Mutations in a minibinder against ribosomal protein uL14

The binder covers a surface of large ribosomal subunit protein uL14 formed by β-strands and their adjoining loops, where nonpolar side chains lie among charged ones. All structures and binding outcomes described here come from computation, not measurement.

Target sequence: MVQIQTYLTVADNTGGKIAQCIKVLGGSKKRYARVGDIIVVAVKQAIPNSPVKKGDVHKAVVVRTSKEIRRKNGTYVRFDDNACVILDANLNPRGKRVFGPVARELRDANFMKVVSLASEVI

Starting minibinder, 78 residues: GREEELRRLFEIFRELSRLAIDLIFAVDPDDPEASRLIDAAIALLAGADEYAANDPALLRRYVREIERLIRELRRVAQ

In silico complex, binder last:
Amino acid sequence: MVQIQTYLTVADNTGGKIAQCIKVLGGSKKRYARVGDIIVVAVKQAIPNSPVKKGDVHKAVVVRTSKEIRRKNGTYVRFDDNACVILDANLNPRGKRVFGPVARELRDANFMKVVSLASEVI
Amino acid sequence: GREEELRRLFEIFRELSRLAIDLIFAVDPDDPEASRLIDAAIALLAGADEYAANDPALLRRYVREIERLIRELRRVAQ
């Protein structure tokens, strides 16, 4: 489960590579973030000369979790990593591409722009 | 000049930002005072690139505020 201190793959082309969760948004009692939840991250690795730099703080949406997601048909899905997509102030993706699969639950969370940038929705 | 001042202020702010993030991880997030300080630090850190990037007076204010929050975070971190 994604929580404070969890490391996440940055799954977009903003230049960020690794981010670390510093806050889970959604209320003072919320300790864990699921797919579709907004977190605040500190960028821990980034490629040189990119819009997103090491040390930057951004909002991000969780797009994959390694913890199992229960589907309504009784099956479970999980991913190999925890991943996020960096967002702007209007909660739109900062990047133009999303790398790797994203969880279907993003549709339910109204992140259709993020879903549209992904090559695979699972 | 103004561009040189902005570069110096951002260099300082980035160094302070790294320290602030380390302190955020060192405090107890369930402590109400620590939680408020974390929120204030996040707001400053996220706002610097968007609002203060071309305004040296505002960026100097951001530097002073993050320095104050670092002192408070260090105190709470023990």

At the start, binder helix 1 places I21 against target A42 and F25 against target I4, Q5, Q20 and I22. On helix 2, I42 meets target I22, K23 and V40, L45 rests on target V57, and D39 forms a salt bridge with target K23. Mutations always refer to the binder, and each mutant is compared with the baseline, the best design up to that point.

A46V, on helix 2, is predicted to strengthen binding greatly and becomes the baseline. Alanine only grazes target V57, whereas valine reaches target V40 and K59, probably filling space with its branched side chain. Elsewhere, binder R14 engages target K53, G55 and D56, binder D49 no longer lies near the like-charged target D56, and binder I21 leaves target A42.

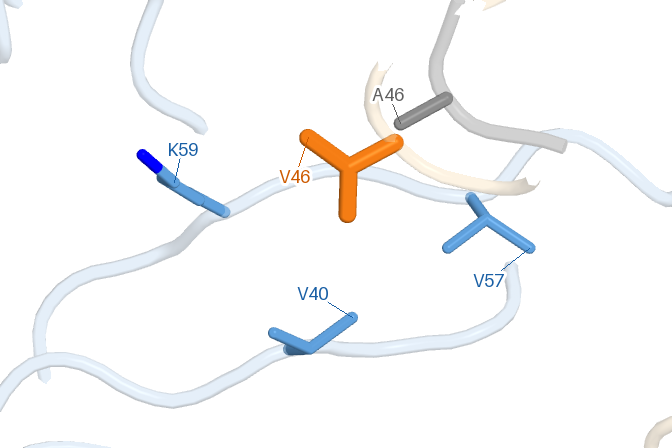
A46V with target V40, V57 and K59; close-ups show the old side chain in gray, the new one in orange and target residues in blue. These views use one predicted model apiece and draw its polar contacts as dashes; the text goes by what most predictions agree on, which may be fewer bonds.

R14K/V46M/E50W scores far below the baseline. Lysine loses the arginine's contacts, including its salt bridge to target D56, and merely brushes target K54. Methionine trades target V40 for V57, and tryptophan gives up the glutamate's contact with target A89. Any of these changes could contribute.

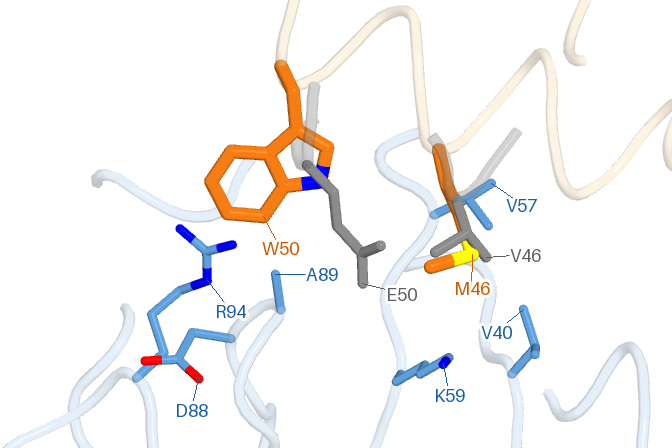
V46M and E50W with target V40, V57, K59 and A89.

D30Q leaves the modelled interaction essentially unchanged and is not kept. Neither side chain at this loop position makes lasting contact with the target, which may be why removing the charge matters little.

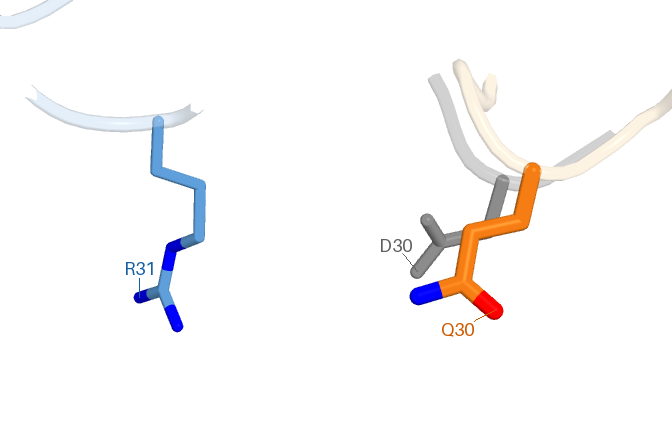
D30Q with target R31.

With I42A/D49K/E50D, the modelled interaction gets weaker. Alanine retains target K23 and V40 but no longer reaches I22, suggesting a loss of nonpolar packing. Lysine forfeits the contact of binder D49 with target H58 and its salt bridge to target R94, which pairs with binder D50 instead. The individual effects cannot be separated.

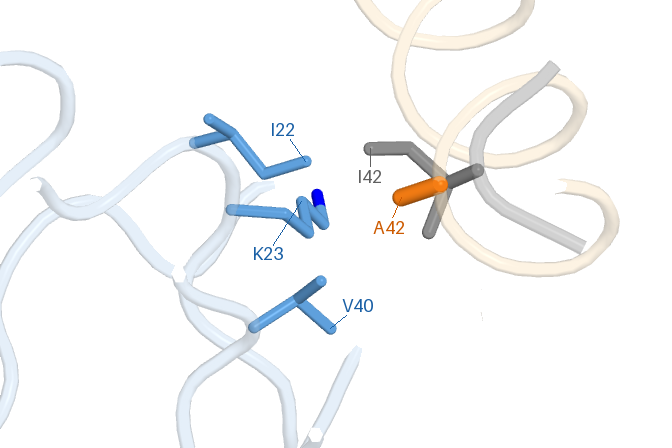
I42A with target I22, K23 and V40.

F25R is predicted to weaken binding. The phenyl ring lies across target Q5, Q20 and I22, while arginine hydrogen-bonds to Q20 and brings its positive charge near target K44. The new bond apparently does not repay the lost packing and the likely repulsion.

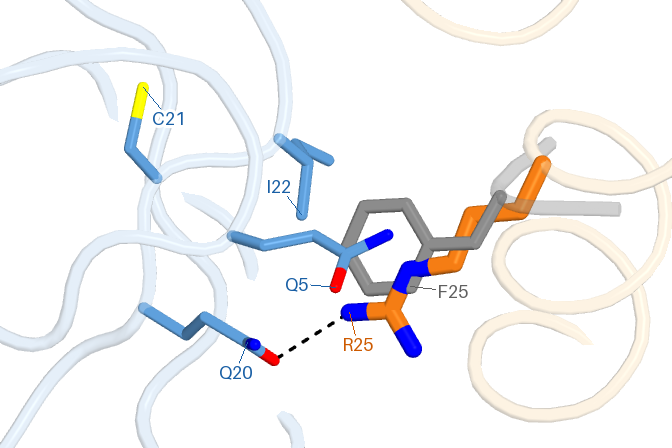
F25R with target Q5, Q20 and I22.

I21V/F25W/E50D makes the modelled interaction much weaker. Valine keeps the isoleucine's contact with target I22, tryptophan exchanges target Q20 for I4, and aspartate bonds to target R94 and the backbone of A89. Meanwhile, binder V46 leaves target V40 and binder D49 loses its salt bridge to R94, so the new contacts may come at the expense of existing ones.

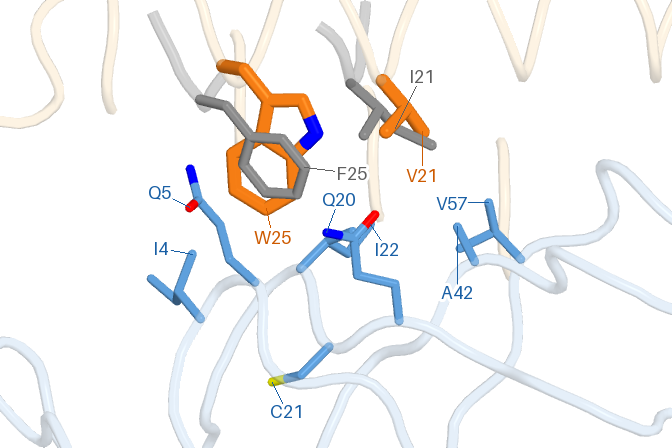
F25W and I21V with target I4, Q5, Q20 and I22.

D49L scores about level with the baseline and is not adopted. Leucine stays against target H58 and adds contact with target D56, but cannot form the salt bridge to target R94. The gain and the loss plausibly cancel.

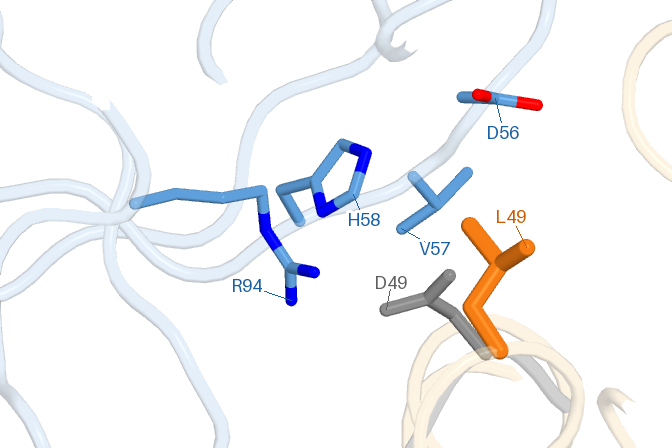
D49L with target D56, H58 and R94.

For I21L/F25E/E67R, predicted binding is far weaker. Leucine still meets target I22, and position 67 on helix 3 stays out of the interface. Glutamate at 25 only skims target Q20, abandoning the surface that the ring covers. This is the likeliest cause, although the mutant does not isolate it.

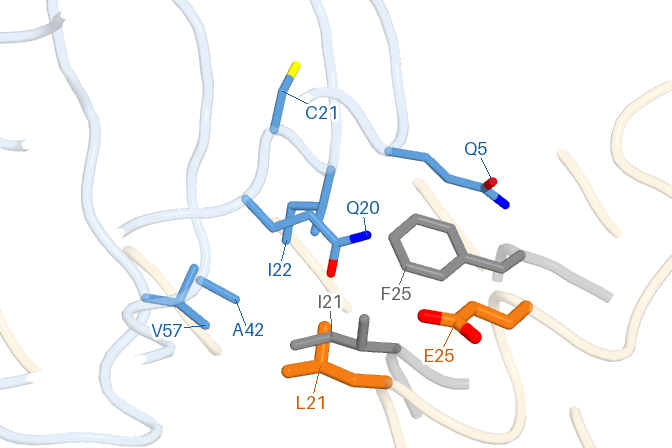
F25E and I21L with target Q5, Q20 and I22.

I24V/D30Q/V46M falls far below the baseline. Valine at 24 makes only glancing contact with target I22, and D30Q is neutral alone. Methionine again exchanges target V40 for V57, while binder I21 loses target I22 and binder D49 loses target H58. Both V46M mutants share these shifts, hinting that the longer side chain disturbs the fit.

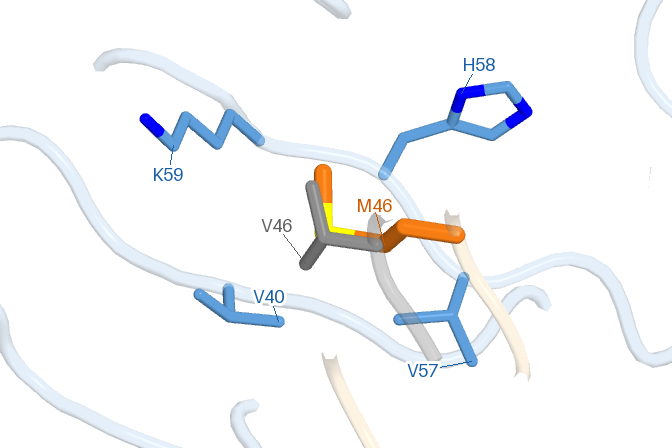
V46M with target V40, V57, H58 and K59.

L44Y/D49L/E67R scores above the baseline, and all three mutations are carried forward. Leucine again lies against target D56 and H58 and gives up the salt bridge to R94. Binder positions 44 and 67 have no persistent target contact before or after. Since D49L alone is neutral, the contacts do not explain the gain.

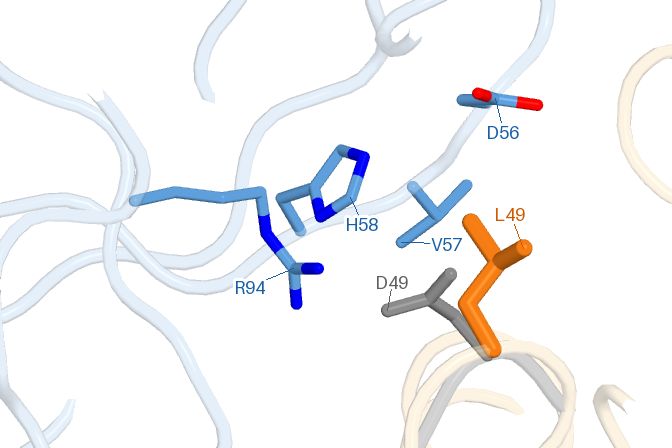
D49L, within the triple mutant, with target D56, H58 and R94.

L45F/V46L/E50F is predicted to weaken binding. Phenylalanine at 45 touches target I22 as well as V57, leucine at 46 leaves target V40 for V57 and H58 while keeping K59, and phenylalanine at 50 remains on target A89. Added nonpolar bulk along helix 2 thus reaches more of the target but may fit it less well.

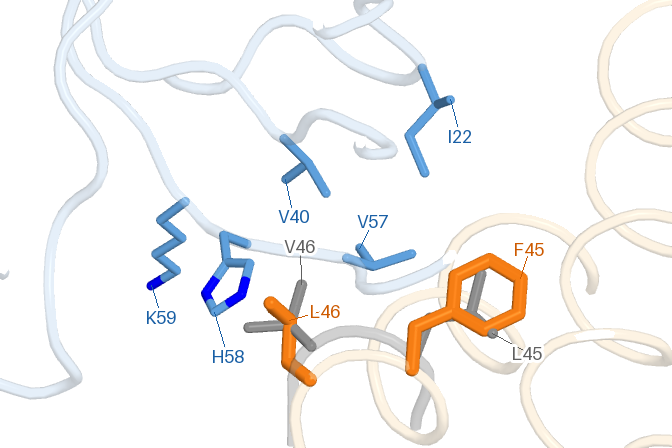
V46L and L45F with target I22, V40, V57, H58 and K59.

With L45A, the modelled interaction gets weaker. Alanine still touches target V57, but the neighbouring binder V46 loses target V40 and K59. Leucine probably both covers V57 more fully and helps seat this part of the helix.

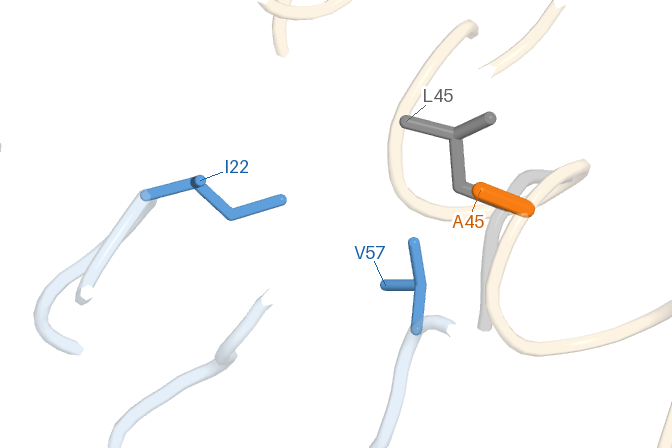
L45A with target I22 and V57.

I21F scores far below the baseline. The ring keeps the isoleucine's contact with target I22 and extends to target A42 and V57. The contacts alone do not account for the drop, though a rigid aromatic group may be too bulky here.

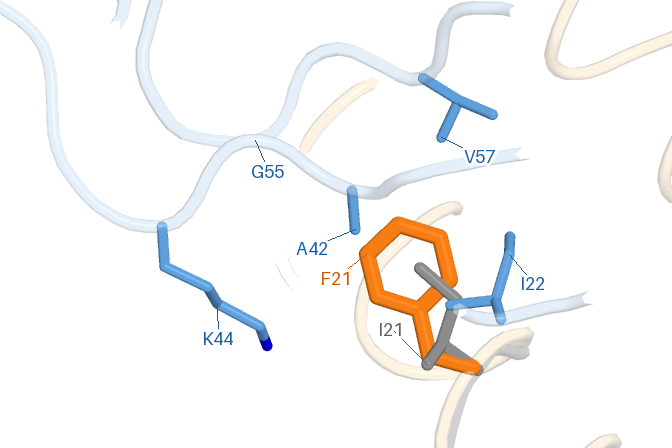
I21F with target I22, A42 and V57.

F13Y, on helix 1, is predicted to strengthen binding and joins the baseline. Phenylalanine has no stable partner on the target, whereas tyrosine hydrogen-bonds to the backbone of target V57. The added hydroxyl probably anchors the helix to this strand. Binder S17 also gains a hydrogen bond to the backbone of target G55, and binder L49 now reaches V57.

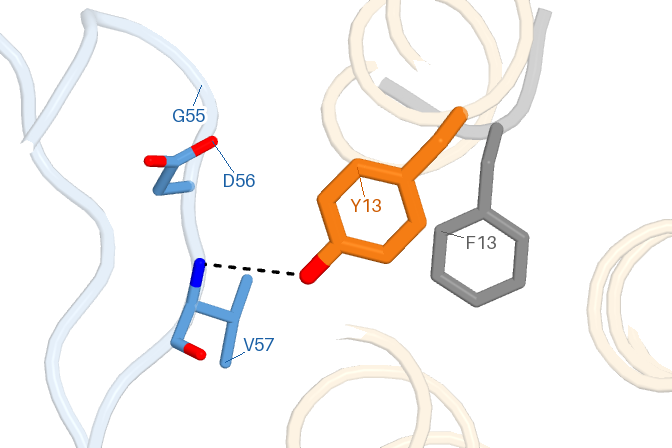
F13Y with target G55, D56 and V57.

R14Y/V46F/E50Y weakens the modelled interaction. Tyrosine at 14 replaces the salt bridge to target D56 with a hydrogen bond, and phenylalanine at 46 shifts from target V57 to H58. Tyrosine at 50 lies against target H58, D88 and A89, hydrogen-bonding to H58 and the backbone of target L87. These additions seem not to offset the losses, which include the bond from binder Y13 to target V57.

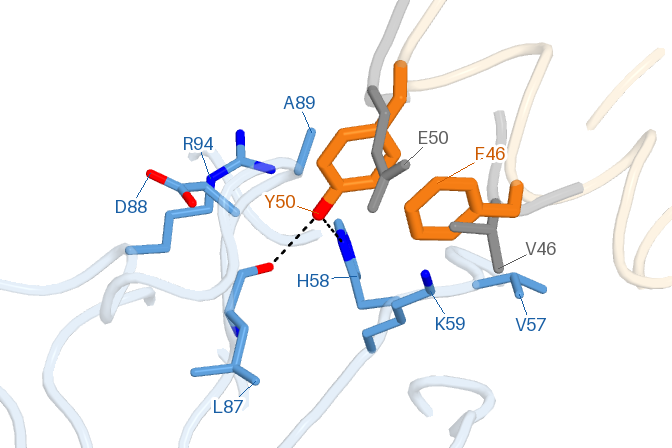
E50Y and V46F with target H58, K59, L87, D88 and A89.

R14D/D39Q/Y51M scores far below the baseline, and the binder adopts a different pose. Aspartate at 14 pairs with target K23, formerly the partner of binder D39, while glutamine at 39 bonds to the backbone of target G55. Methionine loses the tyrosine's marginal contact with target A89. Removing both original salt bridges may be what lets the binder move.

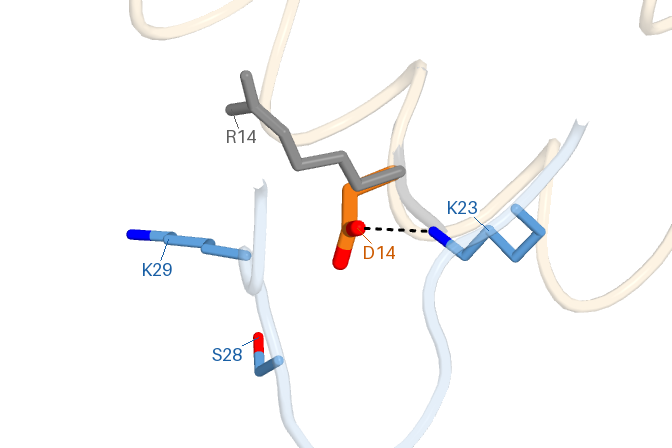
R14D with target K23, S28 and K29, the old binder superimposed on the new pose.

R14W is predicted to weaken binding greatly. The mutant cannot be placed reliably on the target, so its contacts are unknown. Arginine lies along target K53 and G55 and pairs with D56, a role that a bulky, uncharged ring presumably cannot fill.

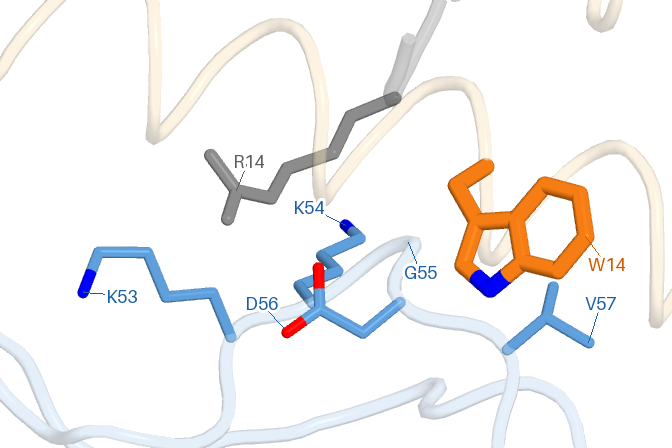
R14W with target K53, G55 and D56, the mutant superimposed on the earlier design's pose.

The best design overall carries F13Y/L44Y/A46V/D49L/E67R. It scores far above the start, and its interface is predicted with confidence.

Final sequence: GREEELRRLFEIYRELSRLAIDLIFAVDPDDPEASRLIDAAIAYLVGALEYAANDPALLRRYVREIRRLIRELRRVAQ

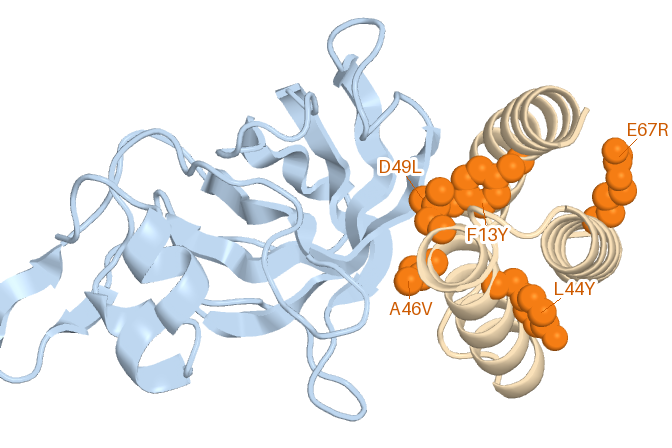
The final complex, with the target in pale blue, the binder in pale orange and side chains that differ from the start as orange spheres.

The predictions favor a binder that covers target I22, V40 and V57 with medium-sized aliphatic side chains, namely I21, I42, L45 and V46, with phenylalanine at 25 spanning target I4, Q5, Q20 and I22. Around this core they favor specific polar partners: tyrosine at 13 for the backbone of target V57, arginine at 14 for target D56 and, with less direct support, aspartate at 39 for target K23. Binder position 49 accepts either aspartate or leucine. Single mutants argue against alanine at 45 or 46, phenylalanine at 21, arginine at 25 and tryptophan at 14. Combined mutants suggest, less firmly, avoiding other replacements of R14 or F25, shortening of I42, and side chains larger than valine at 46.